# Minibinder substitutions against a Gilvimarinus heavy metal-associated domain

The target is a heavy metal-associated domain-containing protein from an uncultured Gilvimarinus sp., and the sequence used here may be just one domain of it.

Target sequence: MNNDIVSNTTEVKARGCCCAKPSQAKAGGGSSPSTDKDTPVYKLSVKGAHCGGCKARIEQALSSVAGVTGATMDLESGIALVSGSVAAEALLEALDGANYSASIID

Starting binder, an 80-residue minibinder: PMRAAYRRSLAEADDPIVRADIDYAYELYERYRDSLSVDELRAMLRREFSYIIDDNRRNGEEKNIPFIERVMERFINGVN

In silico complex, binder last:
């Protein structure tokens, strides 16, 4: 007469481990066809960038973010274009760390 | 006179960031030299150099500021 009064094993909830691995598509590769059409482009409105040194600092800060493949700052428009496999938050944090205020343009 | 100020300032600059600052300031002068008066060109250059100084200060590059001020004076004095 013994029923399964006891559930056998409770499902373990080993969640919370976030896979912090970079999803580095470029590491897979060498053999990937290079098309610039596959490269995401972010547009960032950067405030306070009025000098050539600002342009250089902004481009360096953005290029130092893992996954960025290109970064170009245009001082006349105040817009930076960033390509790569990268989160927009990482770009904004990099510019904030370099003392520039920026926002994503849709 | 402006070209000489520009070349001398580039030759003396060791920091690539400061060289980029000098390049852009000269580009602005070249862009507007035919449309602005001497006083307007000087005001524009003083404003641009104030941006350069503020940027260097915010980024802990205060060591560059005395040199940048010398470059500013050369540019201002070079405006005809």
């Amino acid at each position: 007469m013994n029923n399964d009064i006891v559930s056998n094993t409770t499902e373990v909830k080993a969640r919370g481990c976030c896979c912090a691995k970079p999803s580095q598509a470029k590491a897979g590769g060498g053999s990937s066809p290079s098309t610039d059409k596959d490269t995401p482009v972010y547009k960032l409105s950067v405030k306070g960038a009025h000098c050539g040194g600002c342009k250089a600092r902004i481009e360096q800060a953005l290029s130092s973010v893992a996954g960025v493949t290109g970064a170009t700052m245009d001082l006349e428009s105040g817009i930076a274009l960033v390509s790569g496999s990268v989160a927009a938050e990482a770009l904004l944090e990099a510019l904030d760390g370099a003392n520039y205020s920026a926002s994503i343009i849709d | 006179p402006m070209r000489a100020a520009y070349r001398r300032s580039l030759a003396e600059a060791d920091d690539p960031i400061v060289r980029a600052d000098i390049d852009y300031a000269y580009e602005l002068y070249e862009r507007y030299r035919d449309s602005l008066s001497v006083d307007e060109l000087r005001a524009m250059l003083r404003r641009e150099f104030s941006y350069i100084i503020d940027d260097n200060r915010r980024n802990g590059e205060e060591k560059n500021i005395p040199f940048i001020e010398r470059v500013m004076e050369r540019f201002i004095n070079g405006v005809n």

The site lies where a target loop bearing His50 and Cys51 runs into a helix containing Gly52, Gly53, Cys54 and Arg57. The glycines leave a stretch of backbone exposed, while neighbouring loops contribute Leu75, Glu76 and Tyr100. The starting binder meets this surface with its second and third helices. All structures and binding effects described here are computed rather than measured, and they may be mistaken.

## A20L+Y24V+I52W

With A20L+Y24V+I52W, the predicted complex seems far more loosely bound. In the starting design, binder Ala20 on helix 2 rests against target Gly52, and binder Tyr24, a turn further along, covers target Cys51, Gly52 and Leu75. Binder Ile52 meets the same cysteine from helix 3.

The mutant cannot be placed reliably on the target, so its contacts are unknown. Leucine and tryptophan may crowd a close fit, while valine lacks the reach of the tyrosine ring, but these effects cannot be separated here. The starting design remains the running best.

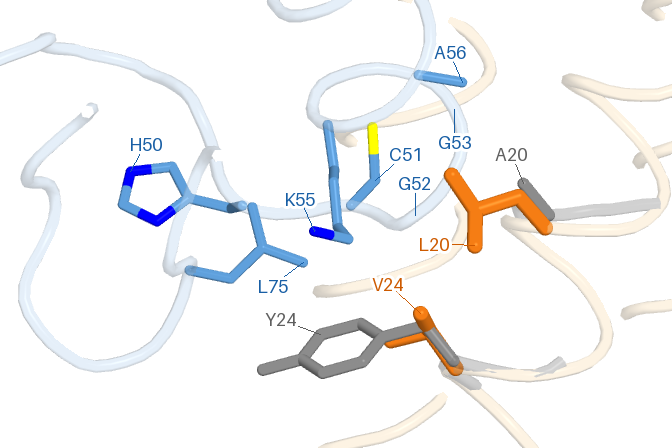
Y24V and A20L are overlaid on the earlier design's pose near target Cys51, Gly52 and Leu75, with old side chains in gray, new ones in orange and target residues in blue. The close-ups each come from a single predicted structure, whose polar contacts are dashed; the text goes by what most predictions agree on, which may be fewer bonds.

## L10M

Relative to the running best, L10M is predicted to give a roughly equivalent binder. Position 10 lies on binder helix 1, where neither leucine nor methionine keeps up any contact with the target. Exchanging similar hydrophobic side chains away from the interface plausibly matters little, and the substitution is not kept.

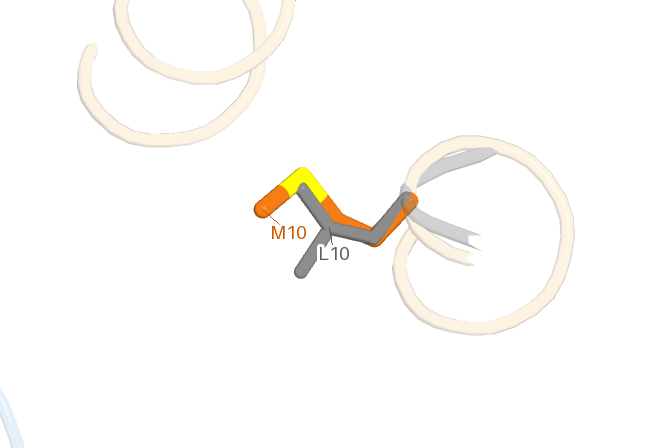
L10M is shown with the old binder overlaid on the new pose and no target residue near enough to draw.

## E30M

The model estimates that E30M leaves binding essentially unchanged. Binder Glu30 belongs to helix 2, an interface helix, but does not itself engage the target, and neither does the methionine. The negative charge here appears dispensable. The starting design stays in place.

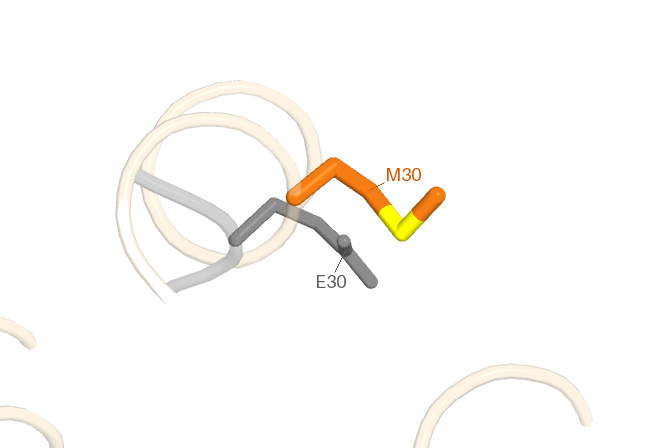
E30M is shown with no target residue within drawing range.

## N59Q

The modelled complex suggests that N59Q tightens binding compared with the running best. Binder Asn59, on helix 3, lies against target Arg57. Glutamine preserves that contact and adds hydrogen bonds to the target's Ala98 backbone, Asn99 and Tyr100.

Both side chains end in a neutral amide, but glutamine is longer by a methylene group. That extra reach probably brings the amide within bonding distance of this edge of the site. N59Q is carried forward.

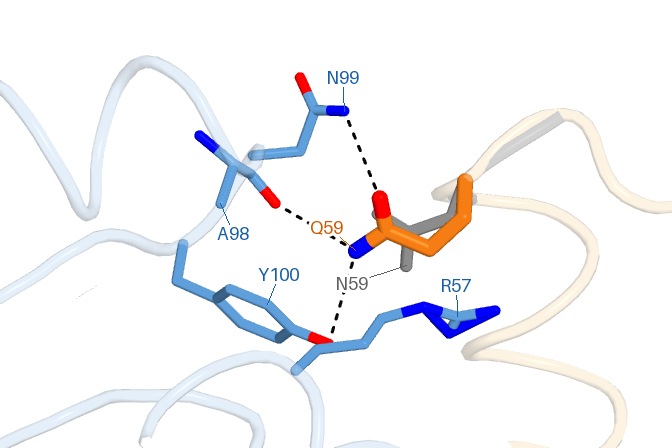
N59Q is shown among target Arg57, Ala98, Asn99 and Tyr100, with the old binder overlaid on the new pose.

## N56H

With N56H added, the computed complex seems more tightly bound. Position 56 on binder helix 3 only grazes target Arg57, whether it holds asparagine or histidine. The differences appear elsewhere: Glu61, in a binder loop, gains a salt bridge to target Arg57, while binder Ile17 loses contact with target Ala56 and binder Gln59 loses its hydrogen bond to target Tyr100.

Histidine may act indirectly, by favouring an arrangement that pairs the glutamate with the arginine, since its own contact does not explain the gain. The running best now carries N59Q and N56H.

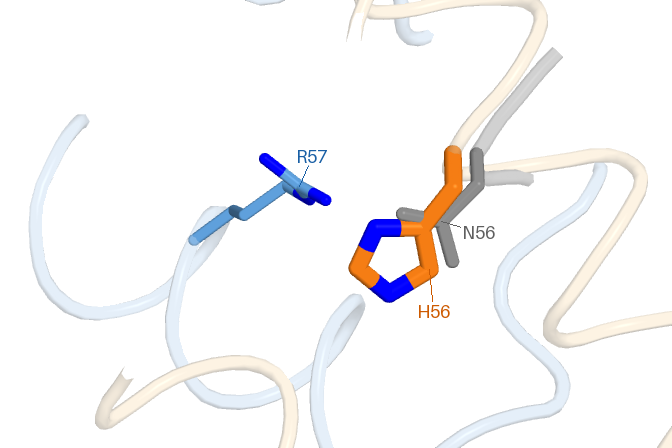
N56H is shown beside target Arg57.

## A4M+D54E+K63Y

Relative to the running best, A4M+D54E+K63Y yields a better predicted binder. The substitutions sit on binder helices 1, 3 and 4 respectively, and none of these positions makes a lasting contact with the target before or after the change.

At the interface, binder Ile52 recovers a contact with target Cys51 that is also seen in the starting design. A small adjustment of the helical bundle could be responsible, but the contacts offer no firm explanation and no single substitution can take the credit. All three join the running best.

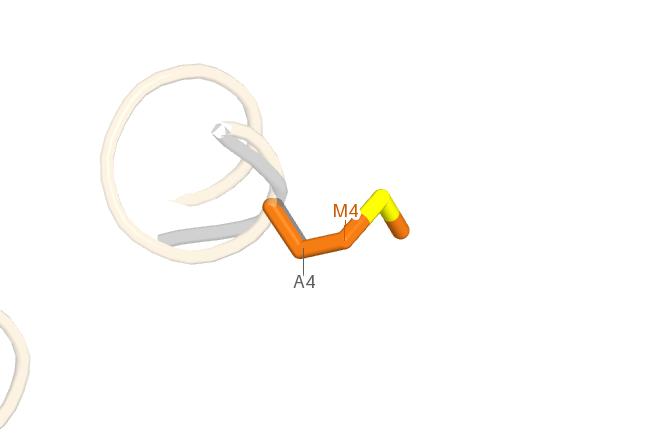
A4M is shown with no target residue close enough to appear.

## R31S

The model estimates that R31S diminishes binding. Binder Arg31, on helix 2, forms a salt bridge with target Glu76. The short, uncharged serine makes no stable contact, and the hydrogen bond that binder Tyr24 makes to the same glutamate in the running best also disappears. Arginine probably both complements the acidic side chain and holds it where the tyrosine can reach it. Arg31 is retained.

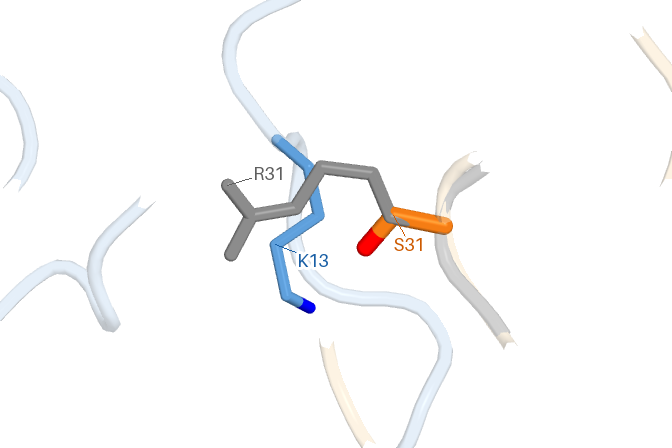
R31S is shown with target Lys13, the old binder overlaid on the new pose.

## A20T+Y24K+E61P

Modelling suggests that A20T+Y24K+E61P greatly loosens binding versus the running best. No dependable bound arrangement emerges for this mutant. Beforehand, binder Ala20 touches target Gly52, binder Tyr24 spans target Cys51, Gly52, Leu75 and Glu76, and binder Glu61 pairs with target Arg57.

Threonine adds a branch at a close approach, lysine replaces a flat ring with a flexible charged chain, and proline removes a charge while constraining the loop. Any of these could contribute, and none is kept.

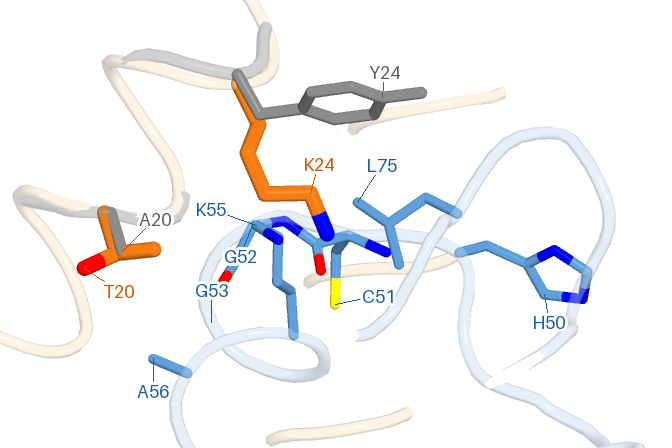
Y24K and A20T are overlaid on the earlier design's pose near target Cys51, Gly52, Gly53 and Leu75.

## D21N+D55V+Q59E

With D21N+D55V+Q59E, the modelled complex seems much more loosely bound. On binder helix 2, Asn21 preserves the aspartate's hydrogen bond to the backbone of target Gly53. Helix 3 changes more. Binder Asp55 sits against target Cys51 and Cys54, forms a salt bridge with Arg57 and hydrogen-bonds to Tyr100, whereas valine merely brushes Cys54 and Arg57. Binder Glu59 stays beside target Arg57 but lacks glutamine's bonds to Ala98 and Asn99.

Binder Arg58 also parts from target Asn99. New contacts from binder Ile17 to target Ala56, and from binder Tyr51 to target Cys51 and the Gly48 backbone, apparently do not compensate. The lost polar network is the likely cause, although each substitution's share is unknown. The running best is unchanged.

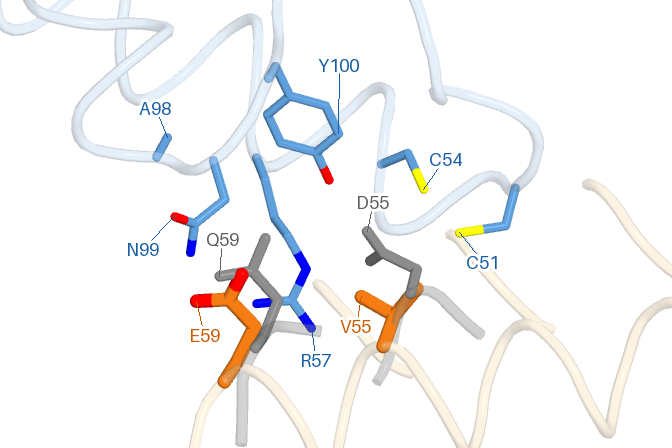
Q59E and D55V are shown with target Cys51, Cys54, Arg57, Ala98, Asn99 and Tyr100.

## M44L+H56F+Q59N

Relative to the running best, M44L+H56F+Q59N is expected to make a far poorer binder. All three positions are on binder helix 3. Residue 44 has no persistent target contact in either form, and Phe56 skims target Arg57 much as histidine does. Returning to Asn59 keeps the contact with that arginine but gives up the hydrogen bonds to target Ala98 and Asn99.

This fits the idea that position 59 needs glutamine's length, though the other substitutions may add to the loss. The mutant is set aside.

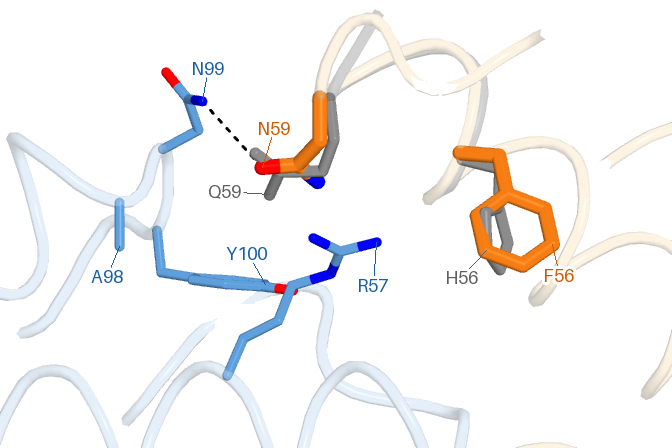
Q59N and H56F are shown near target Arg57, Ala98, Asn99 and Tyr100.

## D21G+Y24H+D55E

The model estimates that D21G+Y24H+D55E sharply diminishes binding. Binder Gly21 has no side chain to bond with the backbone of target Gly53 and makes only glancing contact there. Binder His24 still meets target Gly52 and Leu75 but loses Cys51 and Glu76. Binder Glu55 preserves the aspartate's interactions and also leans on target Tyr100.

Nearby, binder Ala20 loses target Gly52, and binder Arg58 trades its packing against target Asn99 for a backbone hydrogen bond. The pattern points to a weakened hold by helix 2, but it does not establish that D55E is harmless. None of these substitutions is carried forward.

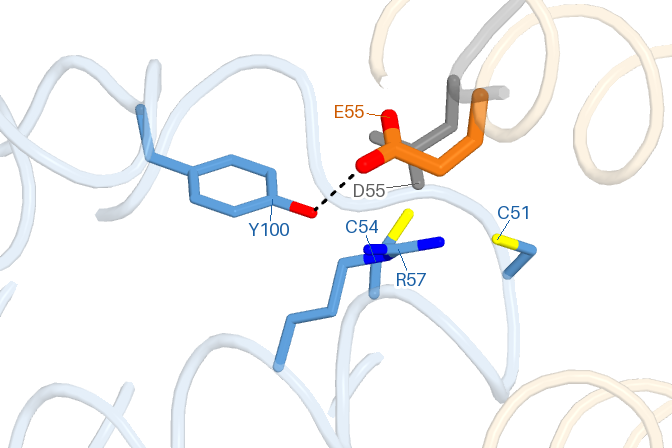
D55E is shown among target Cys51, Cys54, Arg57 and Tyr100.

## Y24G

The modelled complex suggests that Y24G greatly loosens binding. Glycine retains nothing of the binder tyrosine's coverage of target Cys51, Gly52 and Leu75, or of its hydrogen bond to Glu76. The effect extends to helix 3, where binder Asp55 loses target Cys51 and binder Arg58 loses target Asn99.

This single substitution isolates the importance of Tyr24, whose ring probably helps seat the whole binder. Glycine may also destabilize helix 2. The tyrosine stays.

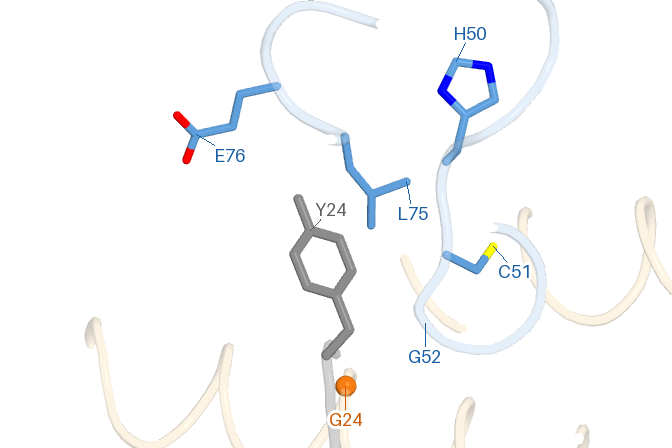
Y24G is shown with target His50, Cys51, Gly52, Leu75 and Glu76.

## A20S

With A20S, the predicted complex seems more loosely bound. Binder residue 20 rests on target Gly52 as either alanine or serine, so the contacts alone do not explain the decline. One possibility is that the hydroxyl sheds water without finding a hydrogen-bond partner. Serine is also less favourable in a helix. Ala20 is retained.

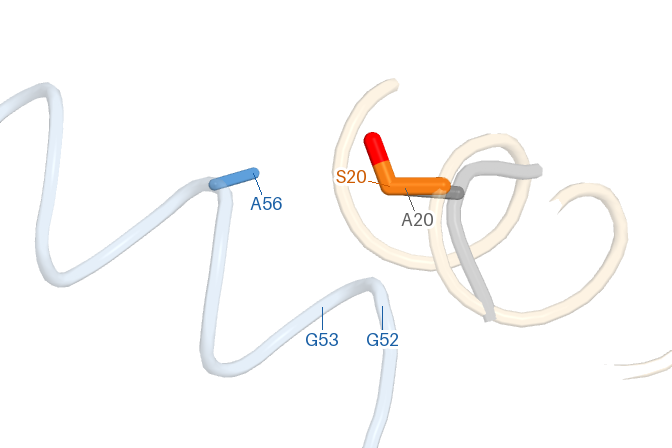
A20S is shown beside target Gly52, Gly53 and Ala56.

## Y24L+L28Q+E61K

Relative to the running best, Y24L+L28Q+E61K gives a much poorer predicted binder. Its position on the target is too uncertain to assign contacts. Leucine at binder position 24 is hydrophobic but lacks the flat ring and the hydroxyl that bonds to target Glu76. Binder Leu28, on helix 2, has only a marginal contact with that glutamate to lose.

Lysine at binder position 61 replaces a salt-bridge partner of target Arg57 with a like charge. Repulsion there and loss of the tyrosine are both plausible causes. The running best stands.

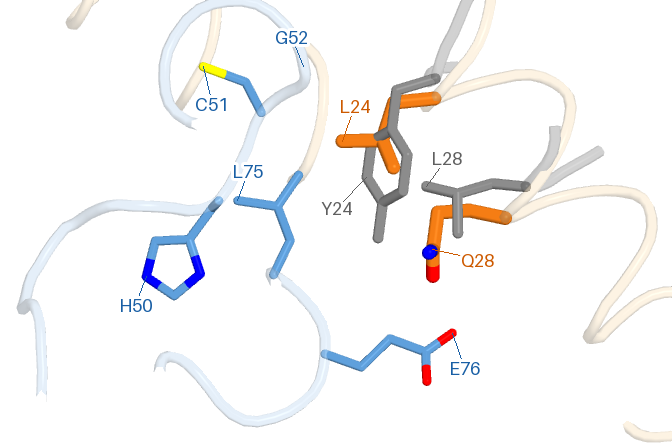
Y24L and L28Q are shown near target His50, Cys51, Gly52, Leu75 and Glu76.

## Q59D

The model estimates that Q59D greatly diminishes binding. Binder Asp59 remains against target Arg57 and even forms a salt bridge with it. However, the hydrogen bonds to target Ala98 and Asn99 vanish, and binder Asp55 loses its contact with target Cys51.

The arginine already pairs with binder Asp55 and Glu61, so another carboxylate may add little while crowding negative charges together. Aspartate is also shorter than glutamine and cannot donate a hydrogen bond to a backbone carbonyl. Gln59 is kept.

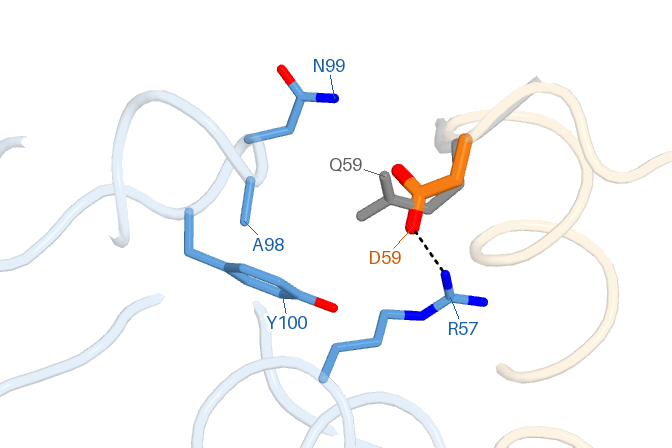
Q59D is shown with target Arg57, Ala98, Asn99 and Tyr100.

## Y51G

The modelled complex suggests that Y51G binds far more loosely than the running best. Binder Tyr51, on helix 3, lies against target His50, whereas glycine manages only a faint contact with Cys51. Binder Ala20 also loses target Gly52, and binder Asp55 loses both target Cys51 and its hydrogen bond to Tyr100.

The ring seems to brace the interface beyond its immediate partner, although greater helix flexibility from glycine could contribute. The substitution is not adopted.

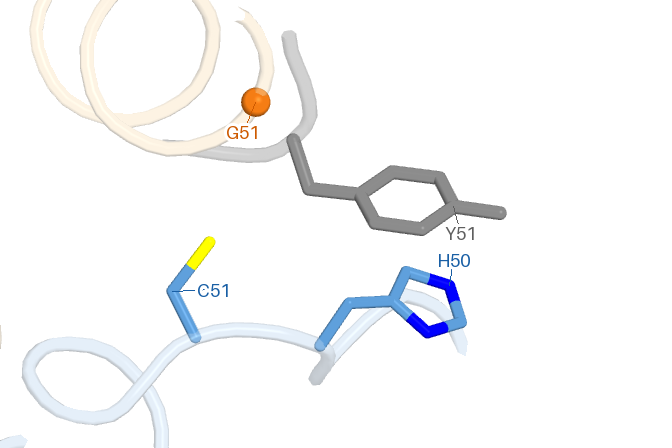
Y51G is shown next to target His50 and Cys51.

## A20Q+D21E+E61Q

With A20Q+D21E+E61Q, the complex is predicted to be far more loosely bound, and no trustworthy pose is obtained. In the running best, binder Ala20 and Asp21 approach the target at Gly52 and Gly53, so longer side chains could push helix 2 away. Glutamine at binder position 61 also lacks the charge for a salt bridge with target Arg57. The individual effects are unresolved, and the mutant is dropped.

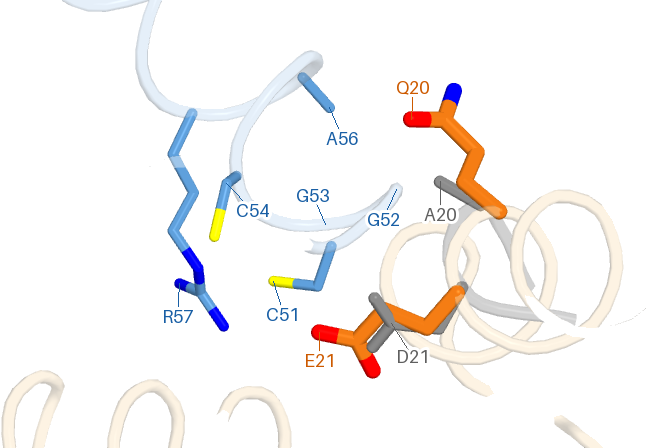
D21E and A20Q are shown near target Cys51, Gly52, Gly53, Cys54, Ala56 and Arg57.

## Y24R

Relative to the running best, Y24R is predicted to make a far poorer binder. Binder Arg24 still touches target Cys51, Gly52 and Leu75, and it replaces the hydrogen bond to Glu76 with a salt bridge, so the contacts do not account for the drop.

A flexible, charged side chain may cover this largely nonpolar patch less well than a rigid ring. Target Glu76 also already has a positive partner in binder Arg31. Tyr24 is retained.

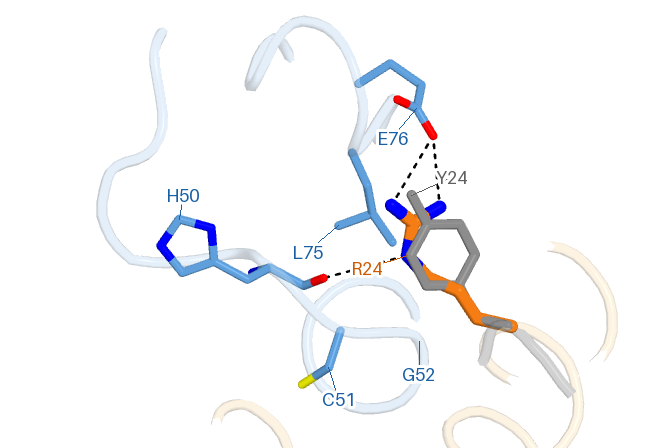
Y24R is shown with target His50, Cys51, Gly52, Leu75 and Glu76.

## A4M+D54E+N56H+N59Q+K63Y

The best design overall combines A4M+D54E+N56H+N59Q+K63Y. It is predicted to bind far better than the starting design, and its interface is modelled with confidence.

Final sequence: PMRMAYRRSLAEADDPIVRADIDYAYELYERYRDSLSVDELRAMLRREFSYIIEDHRRQGEEYNIPFIERVMERFINGVN

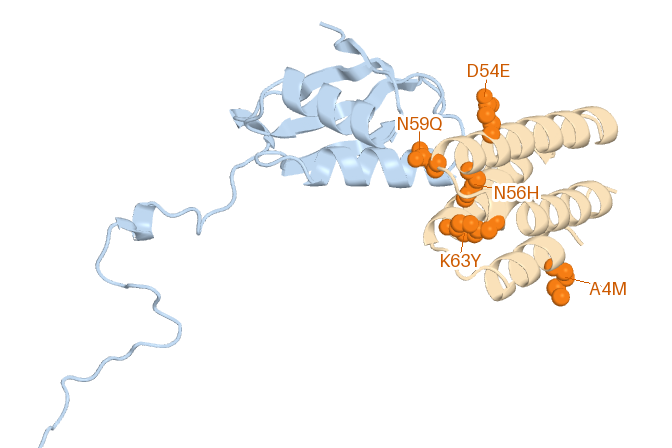
The whole final complex is shown with the target in pale blue, the binder in pale orange and the side chains that differ from the start as orange spheres.

On binder helix 2, the predictions favour a small, nonpolar alanine at 20 against target Gly52, a tyrosine at 24 across target Cys51, Gly52 and Leu75, and an arginine at 31 paired with target Glu76. On helix 3, they favour a tyrosine at 51 against target His50 and a long, neutral glutamine at 59 reaching target Ala98 and Asn99. Single substitutions support each of these preferences, as well as histidine at 56, whose benefit appears indirect.

The favoured design also has binder Asp21 bonded to the target's Gly53 backbone, and acidic side chains at binder positions 55 and 61 around target Arg57. These positions change only alongside others, so their individual importance is less certain. The same holds for binder Met4, Glu54 and Tyr63, which help as a group from outside the interface. Binder Ile17, Glu48, Ile52 and Arg58 complete the contact surface.

The predictions argue against adding polarity, and probably bulk, at binder position 20, against removing either interface tyrosine, and against shortening Gln59 or making it acidic. They also discourage trading a well-fitted ring or amide for an extra salt bridge: at both 24 and 59, the new charge pair forms in the model, yet predicted binding falls sharply.